User: An arginine followed by two glutamates marks the site on my target, a WYL domain-containing protein from Crateriforma, possibly just one domain of it.

The target sequence is: MTERELKRMRSLLMKASDPDRYAARIQYIDADGKVTDRIISPIRMTTPTTVRALCLQREEVRQFRLASIRTIELVPAHEVTMGRESEW

The starting antibody Fv is: VH: QVQLQQSGPEVVKPGASVKMSCKASGYTFTDRAIHWVRQKPGQGLDWIGYINPKDGYTDYDEKFKGKATLTSDTSTSTAYMELSSLRSEDTAVYYCARGRGGIKGAGTFAYWGQGTLVTVSS VL: DIVMTQSPDSLAVSLGERVTMNCKSSQSLDNFFGRGSLLAWYQQKPGQSPKLLIYWGSNRASGVPDRFSGSGSGTDFTLTISSVQAEDVAVYYCQQFEEGLTFGGGTKLEIK

The predicted pose of the binder on its target:
Amino acid sequence: MTERELKRMRSLLMKASDPDRYAARIQYIDADGKVTDRIISPIRMTTPTTVRALCLQREEVRQFRLASIRTIELVPAHEVTMGRESEW
Amino acid sequence: QVQLQQSGPEVVKPGASVKMSCKASGYTFTDRAIHWVRQKPGQGLDWIGYINPKDGYTDYDEKFKGKATLTSDTSTSTAYMELSSLRSEDTAVYYCARGRGGIKGAGTFAYWGQGTLVTVSS
Amino acid sequence: DIVMTQSPDSLAVSLGERVTMNCKSSQSLDNFFGRGSLLAWYQQKPGQSPKLLIYWGSNRASGVPDRFSGSGSGTDFTLTISSVQAEDVAVYYCQQFEEGLTFGGGTKLEIK
Repeated sequence: MTERELKRMRSLLMKASDPDRYAARIQYIDADGKVTDRIISPIRMTTPTTVRALCLQREEVRQFRLASIRTIELVPAHEVTMGRESEW
Repeated sequence: QVQLQQSGPEVVKPGASVKMSCKASGYTFTDRAIHWVRQKPGQGLDWIGYINPKDGYTDYDEKFKGKATLTSDTSTSTAYMELSSLRSEDTAVYYCARGRGGIKGAGTFAYWGQGTLVTVSS
Repeated sequence: DIVMTQSPDSLAVSLGERVTMNCKSSQSLDNFFGRGSLLAWYQQKPGQSPKLLIYWGSNRASGVPDRFSGSGSGTDFTLTISSVQAEDVAVYYCQQFEEGLTFGGGTKLEIK
């Protein structure tokens, strides 16, 4: 990854770390080489190139390698419903 | 309304297996994981593991690997836990649980079943 | 594994008293980028399932009375009941979800 790409990715991860405002939607290459779609809430950087984040599909905090993130975009928190009851 | 309805109590002998159920209603079953928690008589809470009904993914606390097996049936909105090779120390209430909706719902359990009592006695 | 230690093991108070109980984690539960902590509190009344009181450190769950509040950060967390009612007799558990999920040993609240 280029320096510019890393800087952009870290900026988006930081914005996505406020769970009242955003999550991040990523395409991630997992340990098996499979591309998966994840919605994550970043918790902290563990190294300059790895982040611990709550993976909403797994409902676990997991470690993600920045180099394995193919795409990243912000998602407004209100769009992440995941079993939210309707307000009636 | 989100509800988790668990199967009734079980009395079994050592060495047996049991399979209990957790029927979910009031939401789209594949939207959230179902977690399982053990409570031995007079004791605290132990997380067992979870299943994600969307793809069948499971993860377990280390001490329950080989003891518990989690499955689900999306057509009936039901999660299952099977406990194998039961011993007297496995006597406990077993709960299923689900998080609240939204981002902050992961890892925290807003909805609980009523529990299934498993008694292992000779 | 993250160890969750609750104190005291039990306490007895009079109706209307302010109660605090503590939960200590072996590792920080802070969300370093944002706000909150990867910590929840539960109430379990005799013969009932656990009930979520507080999630993400300080958020009160739906239907939980205002007298319950969660506070703390890092490794030290507190559940406070501002004015204890008779229906608050229960065991209270803290729970972390930073690494796996583990519960504290509980604090039993009784009325004198």

How are changes judged?

Advisor: All structures and effects on binding here are computed, with none measured. Each step is compared with the parent sequence, the best design so far. Binder residues carry HC or LC, for heavy or light chain, and are numbered sequentially along each chain. Unlabelled residues are the target's.

User: What does LC p.Phe33Pro do?

Advisor: LC Phe33, in CDR-L1, lies against Met14, Ser17 and Pro42 through Met45, with a backbone hydrogen bond to Ile43. Predicted affinity rises, and the change is kept. Proline makes no lasting contact, but neighbouring LC Phe32 gains Met14 and Ser17. Proline's restricted backbone may set the loop so that its neighbour takes over this patch.

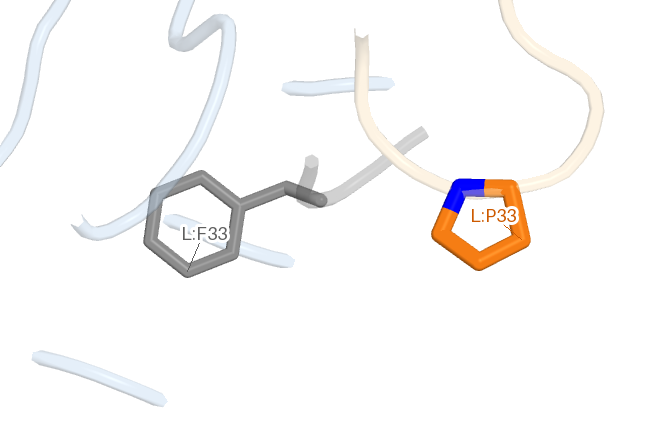
LC p.Phe33Pro is overlaid on the new pose, old side chain gray and new orange, with no target residue (blue elsewhere) near enough to draw. Dashes in these pictures mark polar contacts in a single prediction; the discussion ignores those that don't recur across predictions.

User: What about HC p.Ala33Lys with LC p.Glu98Asp?

Advisor: HC Ala33, in CDR-H1, touches Glu59, while LC Glu98, in CDR-L3, forms salt bridges with Arg44 and Arg52. The pair underperforms in silico and is dropped. Aspartate keeps both bridges and lysine bonds to the backbone of Arg58 and Glu59, but the pose shifts and CDR-H2 loses polar contacts with Gln57 and Arg58. Those losses may outweigh the gains.

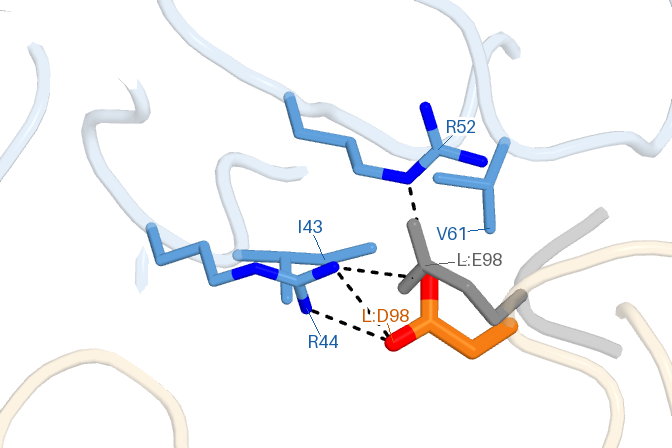
LC p.Glu98Asp is shown with Ile43, Arg44, Arg52 and Val61.

User: And HC p.Ala33Lys with HC p.Tyr57Asp and HC p.Ala106Ile?

Advisor: HC Ala33 meets Glu59, HC Tyr57 in CDR-H2 rests on Arg58, and HC Ala106 in CDR-H3 touches Leu54. The modelled interface improves, so all three enter the parent sequence. In a shifted pose, lysine pairs with Glu60, aspartate pairs with Arg58, and isoleucine covers Leu54, Glu59 and Glu60. Complementary charges and fuller packing probably help, though no single change can take the credit.

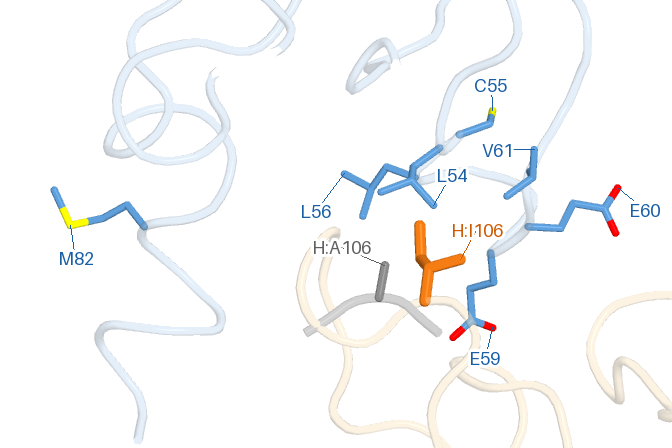
HC p.Ala106Ile is shown with nearby residues including Leu54, Leu56, Glu59 and Glu60.

User: How do HC p.Tyr50Ile and LC p.Leu29Ile fare?

Advisor: HC Tyr50, in CDR-H2, hydrogen-bonds to Glu60; LC Leu29, in CDR-L1, has no stable target contact. Predicted affinity falls sharply, and both are discarded. Neither isoleucine engages the target, the pose moves, HC Lys33 loses Glu60, and LC Phe32 loses Met14 and Pro42. Branching close to the backbone may disturb either loop.

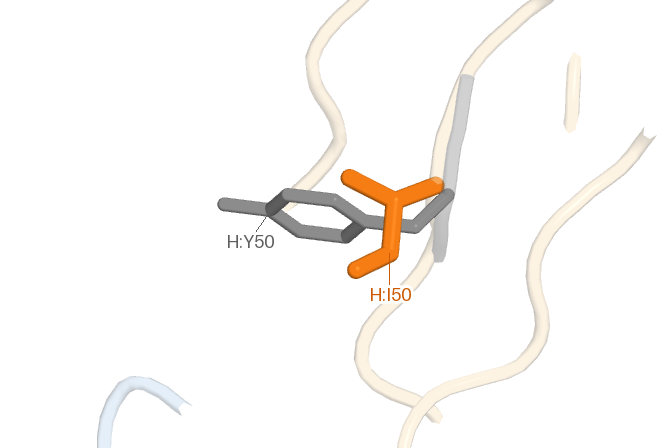
HC p.Tyr50Ile is overlaid on the new pose, with no target residue near enough to draw.

User: What happens with HC p.Gly101Ser, HC p.Ile103Val and LC p.Pro33Phe?

Advisor: In CDR-H3, HC Gly101 has no regular partner, while HC Ile103 sits against Ser41, Leu54 and Leu56. LC Pro33 now touches Met14. The combination is predicted to be damaging and is set aside. Serine and valine add hydrogen bonds to the target's tail, but LC Phe32 loses Met14, which the restored phenylalanine touches. The two rings may compete for that patch.

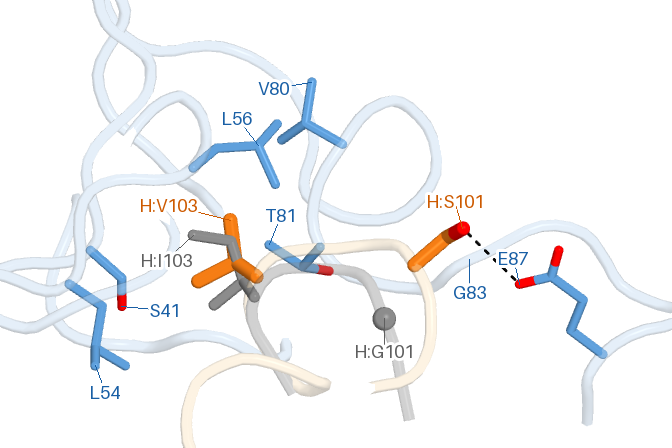
HC p.Ile103Val and HC p.Gly101Ser appear with Ser41, Leu54, Leu56, Val80, Thr81, Gly83 and Glu87.

User: What of HC p.Ile103Leu, HC p.Ile106Tyr and LC p.Leu38Met?

Advisor: Both isoleucines contact the Leu54 area, and LC Leu38, in CDR-L1, spans Ile43 and Leu54. Predicted affinity is about level, so the parent sequence stays. Leucine reaches Pro19, Ala23 and Ala77, tyrosine adds Val61, and methionine retains only Ile43. The new packing may offset the bonds to Glu60 lost by HC Lys33 and HC Tyr50.

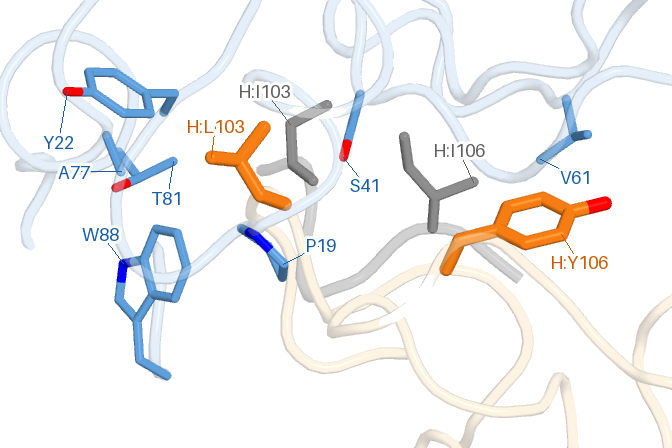
HC p.Ile103Leu and HC p.Ile106Tyr appear with residues including Pro19, Ser41, Val61 and Ala77.

User: What does HC p.Tyr50Asn do alone?

Advisor: It replaces the tyrosine bonded to Glu60. The change is predicted to be tolerated, but is not adopted. Asparagine has no persistent target contact, suggesting that this hydrogen bond is dispensable.

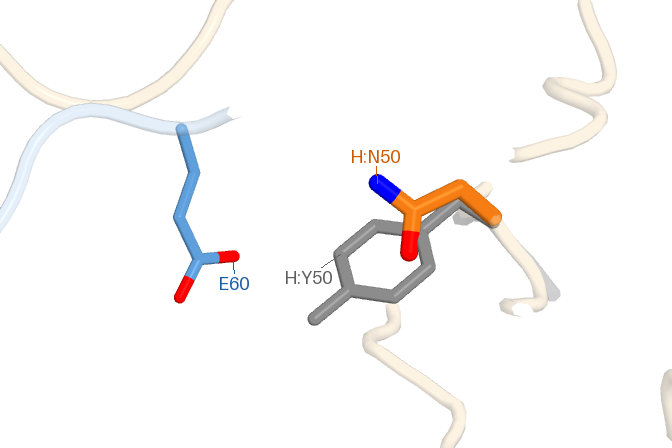
HC p.Tyr50Asn is shown with Glu60.

User: And HC p.Tyr50Phe?

Advisor: This removes just the hydroxyl that bonds to Glu60. The modelled interface holds about steady, and tyrosine stays. Phenylalanine only grazes Glu60. Since two replacements give up the bond harmlessly, the earlier steep fall probably stems from isoleucine here, the accompanying LC change, or both.

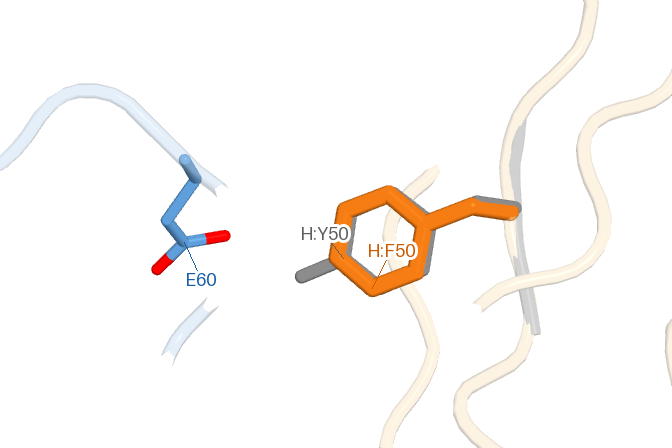
HC p.Tyr50Phe is shown with Glu60.

User: How about HC p.Asp31Thr, HC p.Asp55Asn and HC p.Tyr111Asn?

Advisor: HC Asp31 in CDR-H1 pairs with Arg84, HC Asp55 in CDR-H2 pairs with Arg58, and HC Tyr111 in CDR-H3 brushes Trp88. Predicted affinity hardly moves, and none is kept. Both salt bridges vanish, as does the one between HC Asp57 and Arg58. Such pairs may be worth little here, perhaps because water competes for the charges.

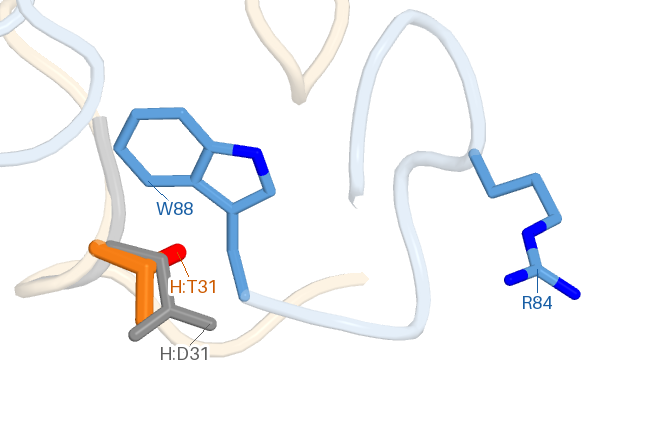
HC p.Asp31Thr is shown with Arg84 and Trp88.

User: What follows from HC p.Asp57Gln with LC p.Glu98Asp?

Advisor: HC Asp57 bridges to Arg58. LC Glu98 now bridges only to Arg44, holding Arg52 through a backbone hydrogen bond. This pair outperforms in silico and joins the parent sequence. Glutamine hydrogen-bonds to Arg58, while the shorter aspartate bridges to both Arg44 and Arg52. Regaining that bridge is a plausible cause, though not isolated. The same LC change belonged to an unsuccessful pair earlier, when glutamate already reached both arginines.

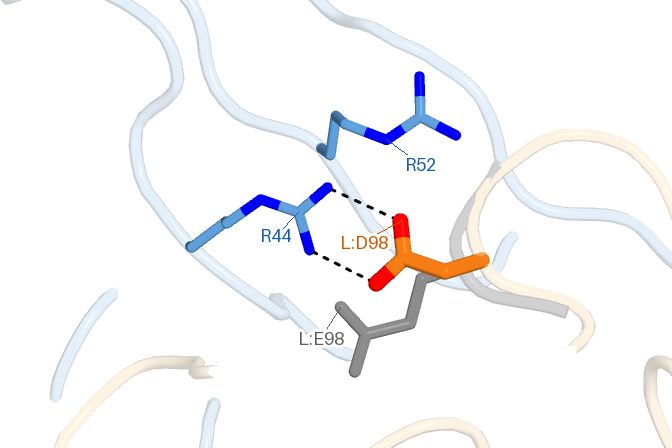
LC p.Glu98Asp is shown with Arg44 and Arg52.

User: What does LC p.Phe97Gln do?

Advisor: LC Phe97, in CDR-L3, only skims Val61. The variant performs about equally in silico and is not retained. Glutamine lightly touches Leu54 and Val61, so the ring seems to contribute little.

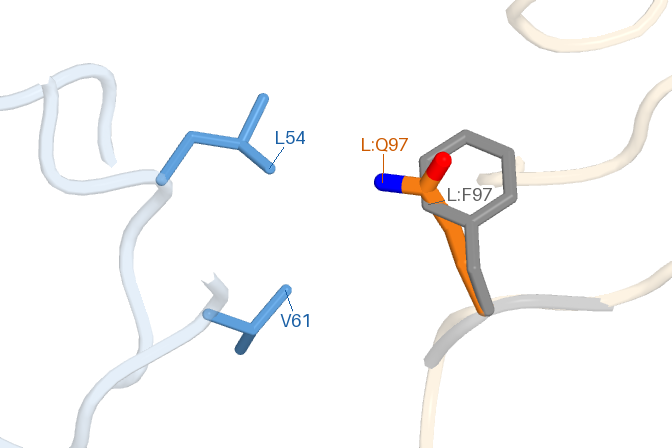
LC p.Phe97Gln is shown with Leu54 and Val61.

User: And HC p.Ile103Arg?

Advisor: HC Ile103 nestles among Ser41, Leu54, Leu56 and Thr81. The modelled interface deteriorates severely, so isoleucine remains. Arginine hydrogen-bonds to Ser41 and the backbone of Pro19 and Tyr22, but both this position and LC Leu38 lose Leu54. The new bonds probably cannot repay the cost of placing a charge in a largely hydrophobic patch.

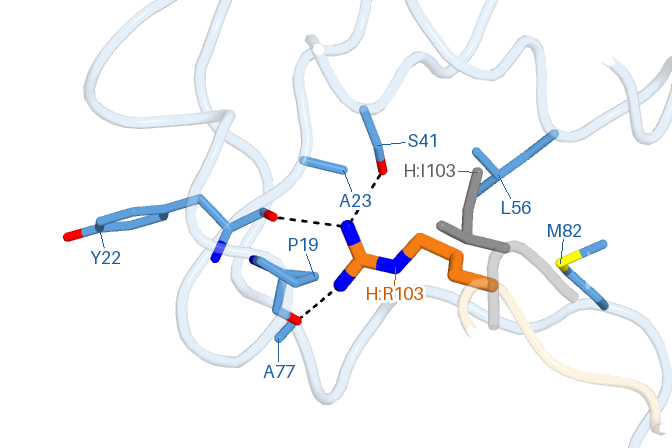
HC p.Ile103Arg appears with residues including Pro19, Tyr22, Ser41 and Leu56.

User: What about LC p.Asn31Met?

Advisor: LC Asn31, in CDR-L1, leans on Ile43 and hydrogen-bonds to Arg44. Predicted affinity is essentially unchanged, and the parent sequence stands. Methionine keeps Ile43 but loses the bond, for which a new backbone bond from LC Asp30 to Arg44 may compensate.

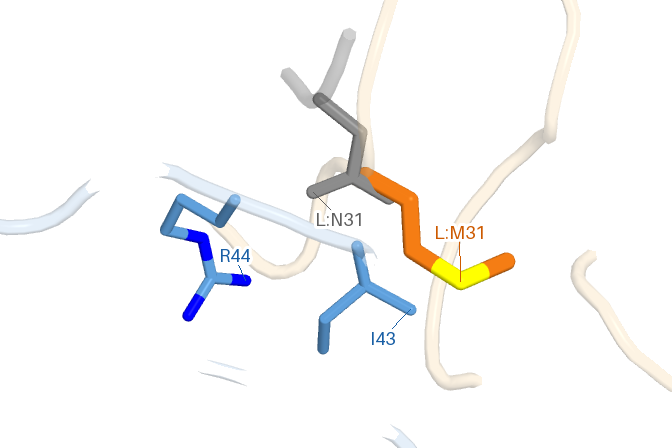
LC p.Asn31Met is shown with Ile43 and Arg44.

User: How do HC p.Ile103Val, LC p.Phe32Leu and LC p.Phe97Trp fare?

Advisor: HC Ile103 occupies the Leu54 and Leu56 patch, LC Phe32 covers Met14, Ser17 and Pro42 through Met45, and LC Phe97 brushes Val61. The step is predicted to be strongly damaging and is rejected. Valine touches only Pro19 and Leu56, leucine loses Met45, and tryptophan adds little. Shrinking two hydrophobic anchors is a likely cause, though the three effects cannot be separated.

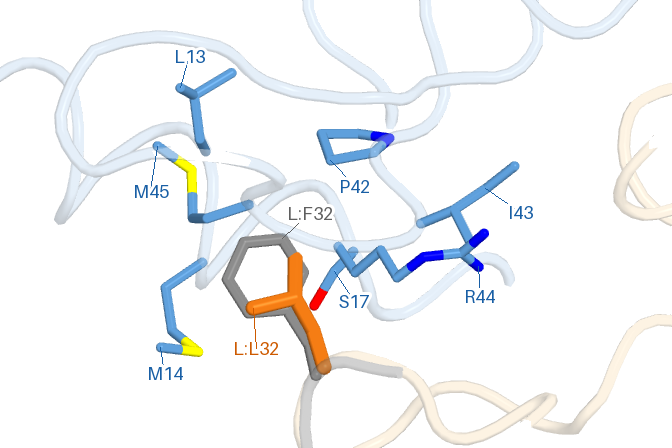
LC p.Phe32Leu appears with Leu13, Met14, Ser17 and Pro42 through Met45.

User: What does HC p.Gln57Arg do?

Advisor: HC Gln57 hydrogen-bonds to Arg58. The change is predicted to be tolerated, with no clear gain, so glutamine stays. The new arginine puts a positive charge near Arg58, and the contacts do not explain why this costs so little.

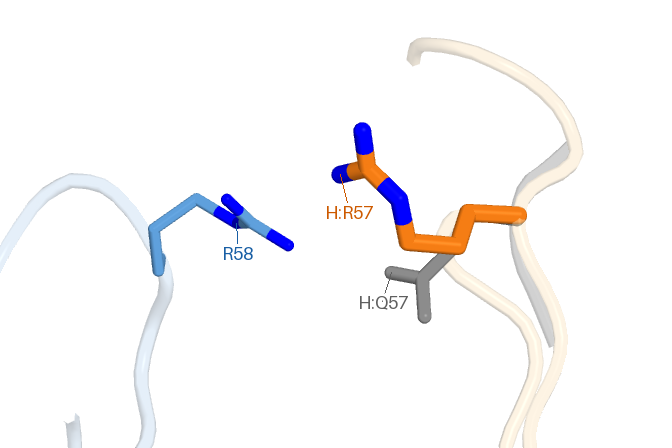
HC p.Gln57Arg is shown with Arg58.

User: Which design is best overall?

Advisor: It carries HC p.Ala33Lys, HC p.Tyr57Gln, HC p.Ala106Ile, LC p.Phe33Pro and LC p.Glu98Asp. It far outperforms the start in silico, with a confidently modelled interface.

Its sequence is: VH: QVQLQQSGPEVVKPGASVKMSCKASGYTFTDRKIHWVRQKPGQGLDWIGYINPKDGQTDYDEKFKGKATLTSDTSTSTAYMELSSLRSEDTAVYYCARGRGGIKGIGTFAYWGQGTLVTVSS VL: DIVMTQSPDSLAVSLGERVTMNCKSSQSLDNFPGRGSLLAWYQQKPGQSPKLLIYWGSNRASGVPDRFSGSGSGTDFTLTISSVQAEDVAVYYCQQFDEGLTFGGGTKLEIK

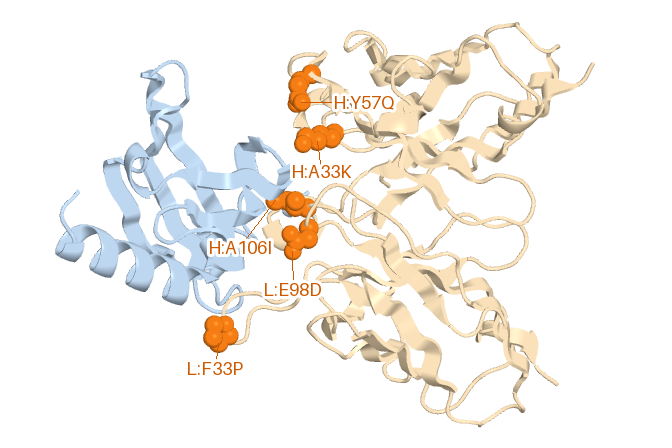
The whole complex shows the target in pale blue and the binder in pale orange, with changed side chains as orange spheres.

User: What does this target want from a binder?

Advisor: The predictions favor hydrophobic cover on two patches. An aromatic LC Phe32, with proline beside it, covers Met14, Ser17 and Pro42 through Met45 while pairing its backbone with Ile43. Sizeable nonpolar residues, HC Ile103 and HC Ile106, cover the Leu54 and Leu56 region, helped by LC Leu38 and LC Trp56.

Around these, they favor a positive HC Lys33 by Glu59 and Glu60, and a short acidic LC Asp98 between Arg44 and Arg52, although both gains come only in combinations. HC position 57 accepts varied chemistry, and HC position 50 accepts asparagine or phenylalanine.

They argue against arginine at HC position 103 and, less cleanly, against shrinking both hydrophobic anchors together or combining isoleucines at HC position 50 and LC position 29. Extra hydrogen bonds do not by themselves raise predicted affinity, so preserve the packing first.